# Mutating a nanobody against a DUF1016 N-terminal domain-containing protein

The starting design was a 122-residue nanobody, modelled against a largely helical site on a DUF1016 N-terminal domain-containing protein from Bacteroidota.

Target sequence: MTNFAQLIKAVAFTHQQLQSKAAGAVNQALTIRNYLIGYYIVEFEQNGKGRAAYGKNLLEKMAVKLAIRGLTAPELSRCRQFYLVYPQILGTLSQEFHLLPANIFGTLSQESKKAAPAKRVTVTAAKIVSNLSFSHIAELIKIEDPLKRSFYEVEAIKGIWGVRELKRQINSLYFERSSLSSKPQKLSAAIRKR

Starting nanobody: QVQLQESGGGLVQPGGSLRLSCSASGSGFSRFLLGWYRQALGKQRELVANIHRLAPPYYIDSVKGRFTISRDNAKNMVYLQMNSLKPEDTAVYFCNAIRLIFGSGISIASYWGQGTQVTVSS

Residues are numbered sequentially along each chain, without an antibody numbering scheme. All structures and outcomes here were computed, and no affinity was measured.

In CDR2, the binder's His52 hydrogen-bonded to target Glu43 and Tyr83, the backbones of Leu54 and Ala55 bonded to target Gln46, and Tyr58 rested on target Pro87. CDR3 supplied hydrophobic contacts: Ile98 met target Leu90, while Leu100, Ile106 and Ile108 gathered around target Tyr39 and Tyr40. The framework reached target Gln88, Val123, Pro146 and Arg192.

Each trial mutated the binder and was compared with the best design so far, the incumbent.

## Trial 1

L34M/R53N ranked lower than the starting design. Binder Leu34 in CDR1 had no stable target contact, and Arg53 in CDR2 only grazed target Gln46 and Asn47. The variant could not be placed confidently, a loss those sparse contacts did not explain.

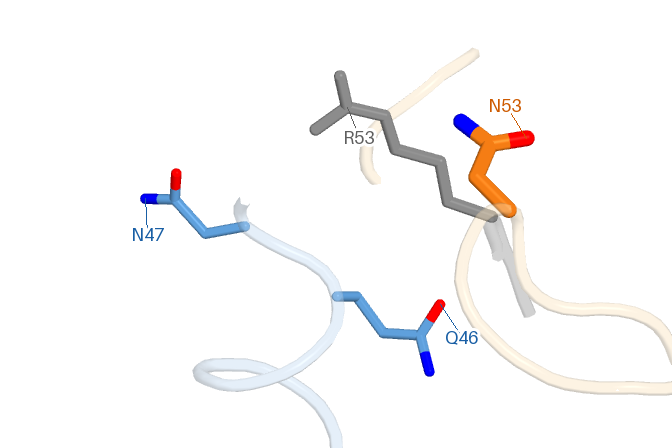
R53N is overlaid on the earlier pose near target Gln46 and Asn47, with the old side chain gray, the new one orange and target residues blue. Each close-up shows one of several predicted models, with close polar atoms joined by dashes; some don't hold up in repeat predictions, and the text doesn't count them.

## Trial 2

With L54M/I106E/S107D/I108P, predicted affinity fell sharply. Binder Ile106 had covered target Tyr40, and Ile108 had met target Tyr39 and Leu108. No reliable pose emerged. Two new acids and a backbone-restricting proline may have spoiled this hydrophobic stretch of CDR3, though the CDR2 change beside target Gln46 could also have contributed.

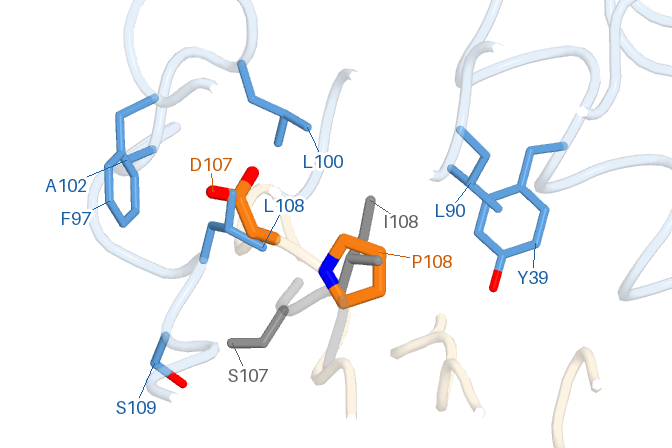
S107D and I108P are overlaid on the earlier pose near target Tyr39, Leu90, Leu108 and Ser109.

## Trial 3

The predicted effect of R53N/I101P was strongly negative. Binder Ile101 had no lasting target contact, but it followed Leu100, which lay against target Tyr39 and Tyr40. Proline might have distorted that part of CDR3. The pose was uncertain, and the effect of shortening Arg53 could not be separated out.

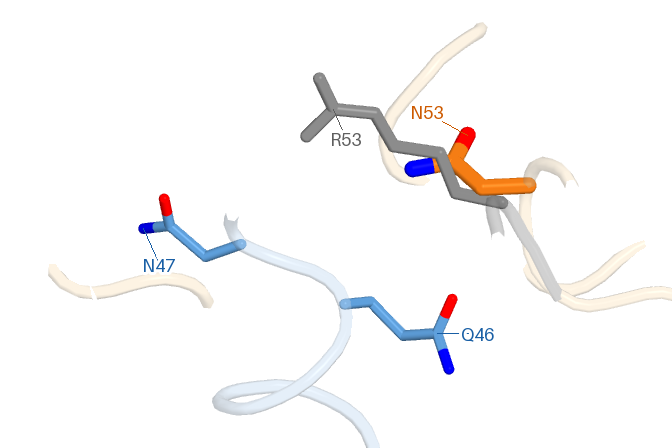
R53N is shown on the earlier pose beside target Gln46 and Asn47.

## Trial 4

L54I/Y58S ranked far lower. Both mutations lay in CDR2, where Leu54 had engaged target Gln46 and Tyr58 had covered target Pro87. Aromatic rings stack well on proline, and serine offers little comparable surface. Losing that ring was a plausible cause, but it was not tested alone and the variant had no dependable pose.

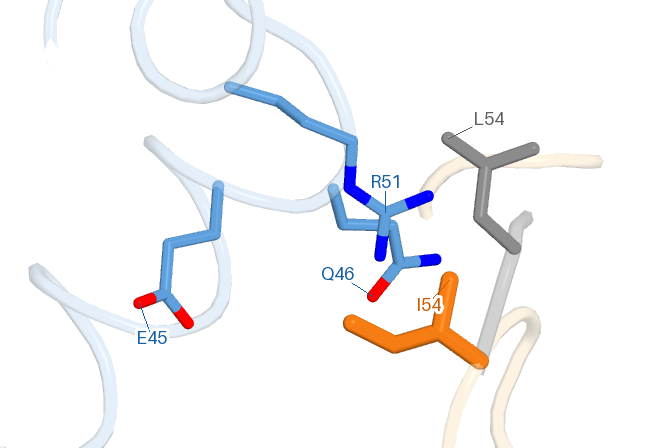
L54I is shown with target Glu45, Gln46 and Arg51.

## Trial 5

Predicted affinity fell steeply with R31L/L54N/L100F/S110Y, which altered all three CDRs. Binder Arg31 had lightly touched target Glu43, and Ser110 had skimmed target Ser94 and Gln110. Leu54 and Leu100 held firmer contacts, with target Gln46 and the Tyr39 and Tyr40 pair respectively. Two bulky new rings might have crowded CDR3, but without a trustworthy pose the cause remained open.

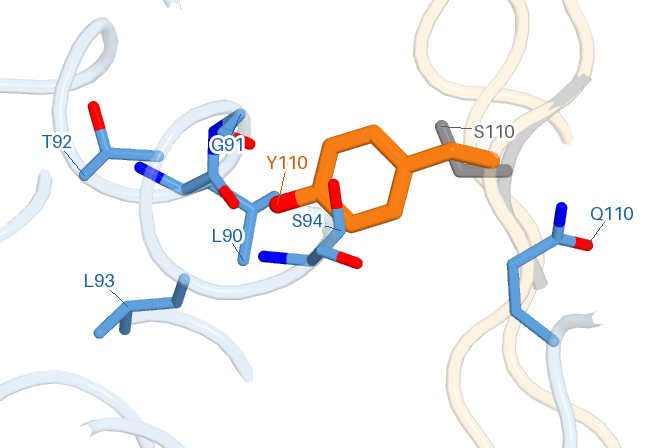
S110Y is overlaid on the earlier pose among target Leu90, Leu93, Ser94 and Gln110.

## Trial 6

R53K/L100Y/S107T had a large negative predicted effect and left the placement unresolved. The changes at binder positions 53 and 107 were conservative and affected residues with little or no target contact. Suspicion therefore fell on Tyr100, whose rigid ring may have fitted less well than leucine against target Tyr39 and Tyr40.

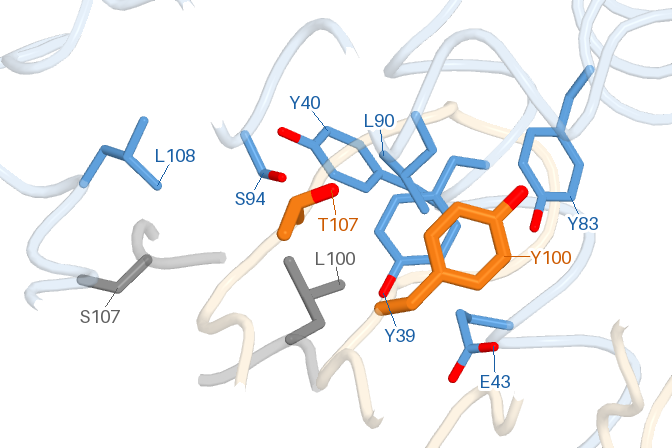
L100Y and S107T are overlaid on the earlier pose near target Tyr39, Tyr40, Leu90 and Leu108.

## Trial 7

G28D/L33Q/L100I/I108F ranked higher and became the incumbent. In CDR1, Leu33 had only brushed target Tyr83 and Leu90. Gln33 lay against Leu90 and used its amide to hydrogen-bond to target Tyr83 and the backbone of Pro87. Binder Asp28, like the glycine before it, made no stable contact.

In CDR3, Ile100 kept the contacts with target Tyr39 and Tyr40, added Leu90, and formed a backbone hydrogen bond to Tyr39. Phe108 left the isoleucine's partners, target Tyr39 and Leu108, for Leu93, Ser94 and Phe105, a mostly nonpolar patch suited to its ring.

The pose shifted too. Binder Arg53, Tyr58 and Ile106 gained contacts with target Gln46, Gln88 and Phe105 respectively, while His52 lost target Val42 and Gln46, and Ala55 lost its bond to Gln46. Better packing and the new hydrogen bonds probably shared the credit.

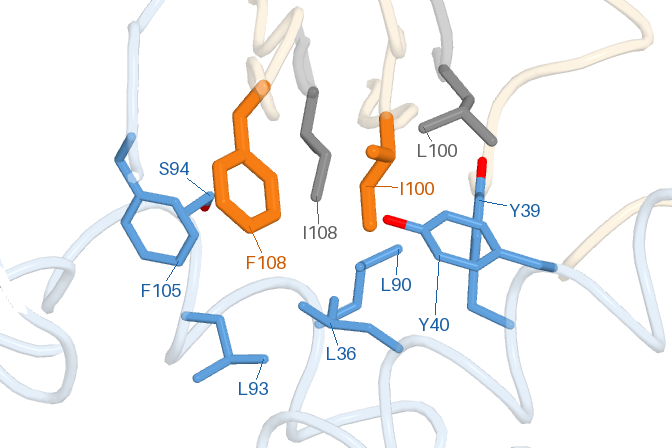
I108F and L100I are shown with target Tyr39, Tyr40, Leu90, Leu93, Ser94 and Phe105.

## Trial 8

With S107N/F108Y, predicted affinity fell far below the incumbent's, and no convincing pose remained. Binder Ser107 had only grazed target Gly106, whereas Phe108 had sat against target Leu93, Ser94 and Phe105. A tyrosine hydroxyl there might have been buried without a partner, although Asn107 could not be excluded as the cause.

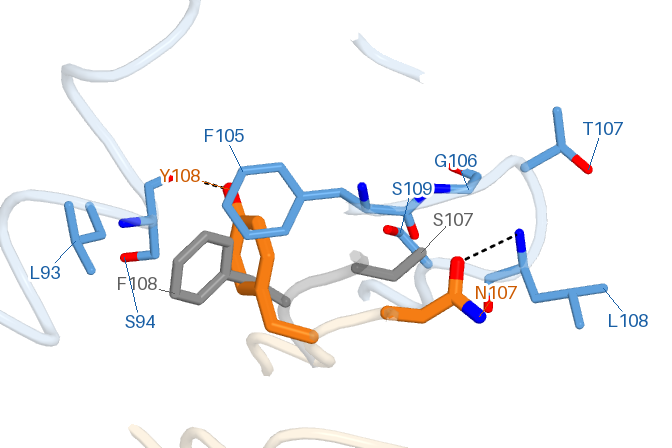
F108Y and S107N are shown near target Leu93, Ser94, Phe105 and Gly106.

## Trial 9

Q33Y/I100L ranked much lower. It replaced the binder amide that bonded to target Tyr83 and Pro87 with a bulky ring, and restored the original leucine beside target Tyr39, Tyr40 and Leu90. The model could not settle on a pose. Since leucine had been accommodated at the start, Tyr33 seemed the likelier problem.

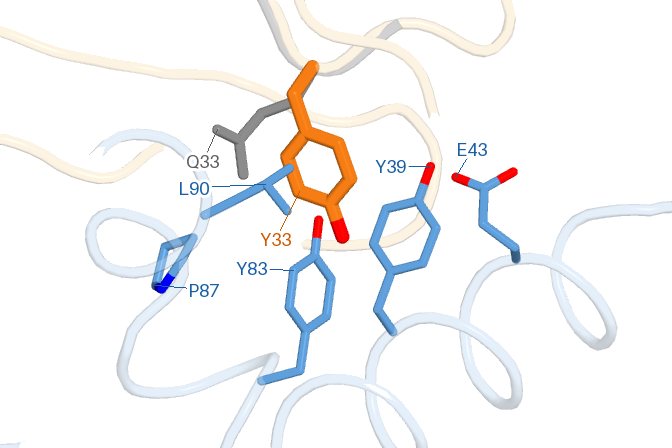
Q33Y is overlaid on the earlier pose near target Tyr83, Pro87 and Leu90.

## Trial 10

The predicted effect of P56K/S110N was positive, and both mutations were carried forward. Binder Ser110 had made a backbone-to-backbone hydrogen bond with target Gln110. Asn110 instead bonded to target Ser94, which binder Phe108 also touched, and its amide may have helped secure that part of CDR3. Position 56 in CDR2 made no stable contact before or after, though removing proline could have relaxed the loop. The gain came despite binder His52 losing its bond to target Tyr83.

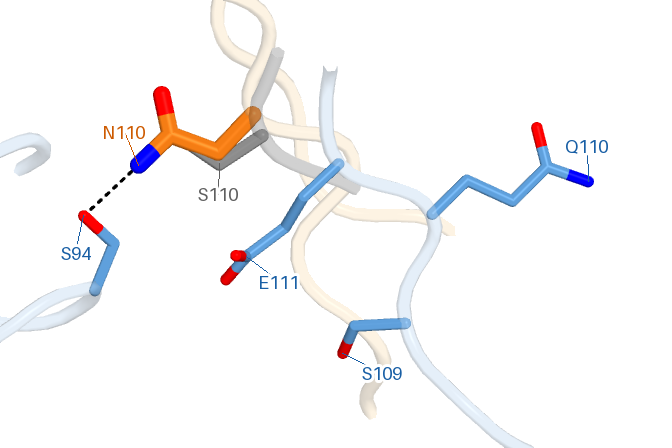
S110N is shown with target Ser94, Ser109, Gln110 and Glu111.

## Trial 11

L54Y/G105P/I106L/S107E lowered predicted affinity. Binder Pro105 made closer contact with target Phe105 and Gly106, while Leu106 kept the backbone bonds to target Ile104 and Gly106 and added contact with Phe105. Glu107 remained peripheral. In CDR2, however, Tyr54 only skimmed target Gln46, and Ala55 lost target Leu84. That loosening may have outweighed the gains, which also included binder Phe102 reaching target Tyr40 and His52 bonding again to target Tyr83.

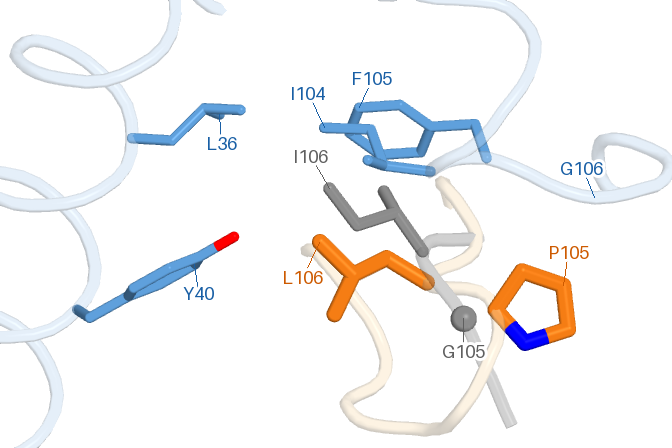
I106L and G105P are shown with target Tyr40, Ile104, Phe105 and Gly106.

## Trial 12

L54M/I98V/G105A/S107D ranked lower than the incumbent. Binder Met54 kept target Gln46 and added Val42, Val98 still met target Leu90, and Ala105 remained marginal. Asp107 gained contact with target Gly106 and a hydrogen bond to the backbone of Thr107. Against these additions, binder Ile106 lost its packing against target Ile104. The contacts gave no clear explanation for the decline.

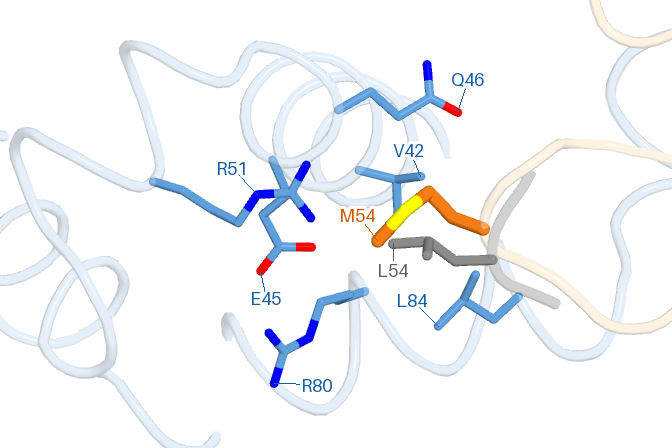
L54M is shown with target Val42, Gln46, Arg51 and Leu84.

## Trial 13

Predicted affinity fell markedly with L54V/S107I/F108L. In the incumbent, binder Phe108 nestled among target Leu93, Ser94, Phe97, Leu100 and Phe105. Leucine retained the nonpolar character but may have been too small for this patch. With no reliable pose, the branched replacements for Leu54, beside target Gln46, and the peripheral Ser107 also remained suspects.

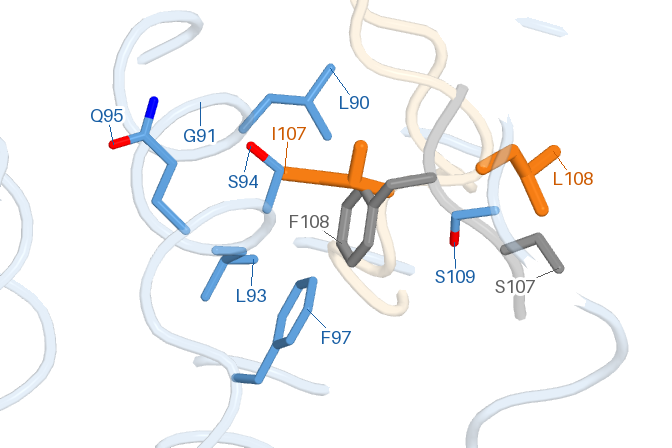
F108L and S107I are overlaid on the earlier pose near target Leu93, Ser94, Phe97 and Ser109.

## Trial 14

A109P/Y111F had a strongly negative predicted effect and gave no credible placement. Neither binder residue had held a stable target contact, so lost contacts did not account for it. Position 109 lay between Phe108 and Asn110, however, and a proline there might have misaligned both of these interface residues.

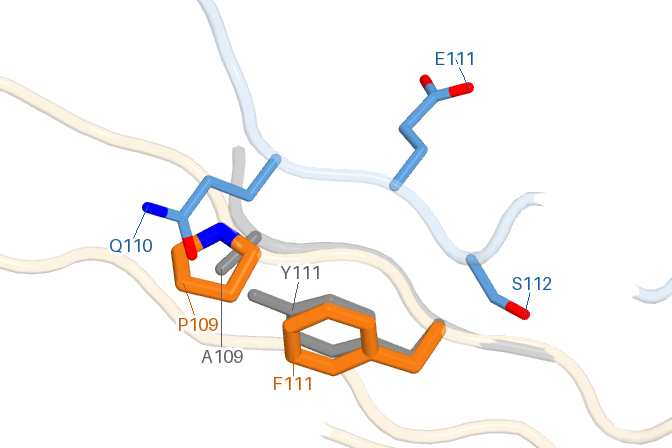
Y111F and A109P are overlaid on the earlier pose near target Gln110, Glu111 and Ser112.

## Trial 15

R99K/I100F/I106Y/Y111D ranked far lower. Binder Phe100 kept the backbone bond to target Tyr39 and touched Tyr40, but lost Leu90. Tyr106 lost all of the isoleucine's stable contacts, including the backbone bonds to target Ile104 and Gly106. Positions 99 and 111 still contributed little or no contact.

Binder Phe108 exchanged target Leu100 for Leu90, and Phe102 reached target Tyr40. The two larger side chains may have displaced CDR3 from its pairing with the target loop.

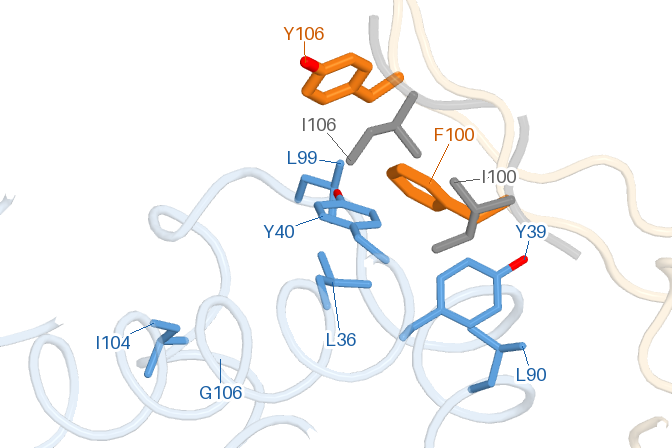
I100F and I106Y are shown with target Tyr39, Tyr40, Leu90, Ile104 and Gly106.

## Trial 16

With R53H/G105T/S107P/F108Y, predicted affinity fell heavily and the pose became uncertain. Binder Arg53 had rested against target Gln46. Thr105 and Pro107 flanked Ile106 and could have strained its backbone pairing with the target. Tyr108 again brought a hydroxyl to the hydrophobic patch around target Leu93 and Phe105, echoing trial 8 without isolating the cause.

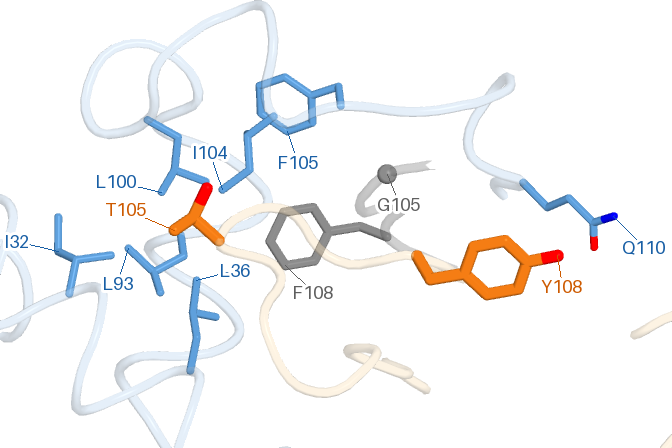
F108Y and G105T are overlaid on the earlier pose near target Leu93, Leu100, Ile104 and Phe105.

## Trial 17

R53N/L54G/A55V raised predicted affinity and became the incumbent. Binder Asn53 preserved the contact with target Gln46, while Gly54 retained only a light touch there and on Leu84. Ala55 had met target Leu84 alone, but the larger Val55 spread across Tyr83, Leu84 and Pro87. Binder His52 gained target Tyr39 and recovered its bond to Tyr83, and Ser107 settled against target Ser109.

Glycine's flexibility may have let valine seat on this nonpolar helix surface. R53N had also appeared in the lower-ranked trials 1 and 3, so those losses likely reflected its companion mutations or the earlier pose.

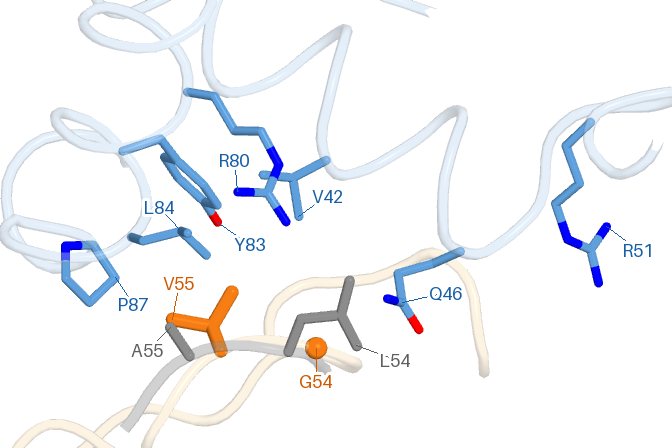
A55V and L54G are shown with target Gln46, Tyr83, Leu84 and Pro87.

## Trial 18

The predicted effect of R31Q/I100W/S107R/F108L was negative by a wide margin. In the incumbent, binder Arg31 formed a salt bridge with target Glu43 and a hydrogen bond to the backbone of Asn47. Glutamine removed the charge, Trp100 added bulk beside target Tyr39 and Tyr40, Arg107 replaced a small residue against target Ser109, and Leu108 removed the ring beside target Phe105. Any of these could have mattered, and no dependable pose distinguished them.

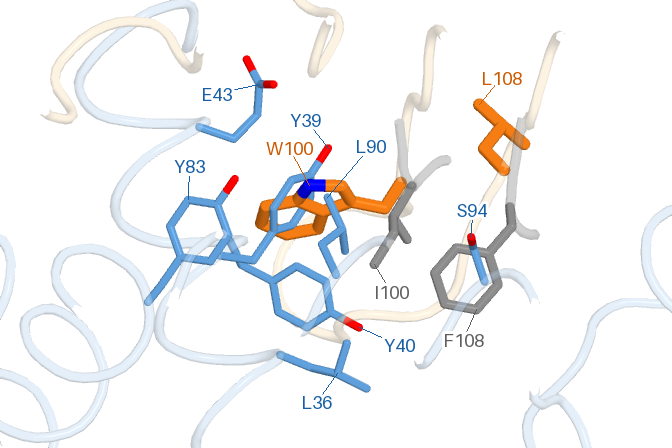
F108L and I100W are overlaid on the earlier pose near target Tyr39, Tyr40, Leu90 and Ser94.

## The final design

The best design came from trial 17 and carried G28D/L33Q/R53N/L54G/A55V/P56K/L100I/I108F/S110N. It ranked far higher than the start, with a confidently predicted interface.

Final nanobody: QVQLQESGGGLVQPGGSLRLSCSASGSDFSRFQLGWYRQALGKQRELVANIHNGVKPYYIDSVKGRFTISRDNAKNMVYLQMNSLKPEDTAVYFCNAIRIIFGSGISFANYWGQGTQVTVSS

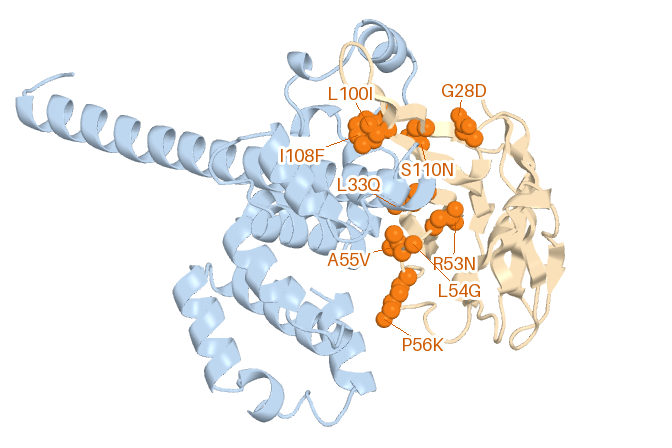
The whole final complex is shown with the target pale blue, the binder pale orange and side chains that differ from the start as orange spheres.

## What this target wants from a binder

The predictions favored closely fitted hydrophobic residues in CDR3: phenylalanine at 108 against target Leu93, Leu100 and Phe105, and isoleucine at 100 against target Tyr39, Tyr40 and Leu90. Binder Ile98 also covered target Leu90, and Ile106 paired through its backbone with target Ile104 and Gly106. In CDR2, they favored a compact nonpolar valine at 55, following glycine at 54, with Tyr58 retained against target Pro87 and Gln88.

The favored polar residues had specific partners. Binder Gln33 and His52 bonded to target Tyr83, Asn110 bonded to target Ser94, and the positive charge of Arg31 met target Glu43.

The predictions argued against aromatic residues at binder positions 33, 100 and 106, tyrosine or leucine at 108, replacing the small Ser107, and new prolines in CDR3. Every variant with one of these changes ranked lower, but each carried other mutations too, so the evidence was firmer for the combinations than for any single residue.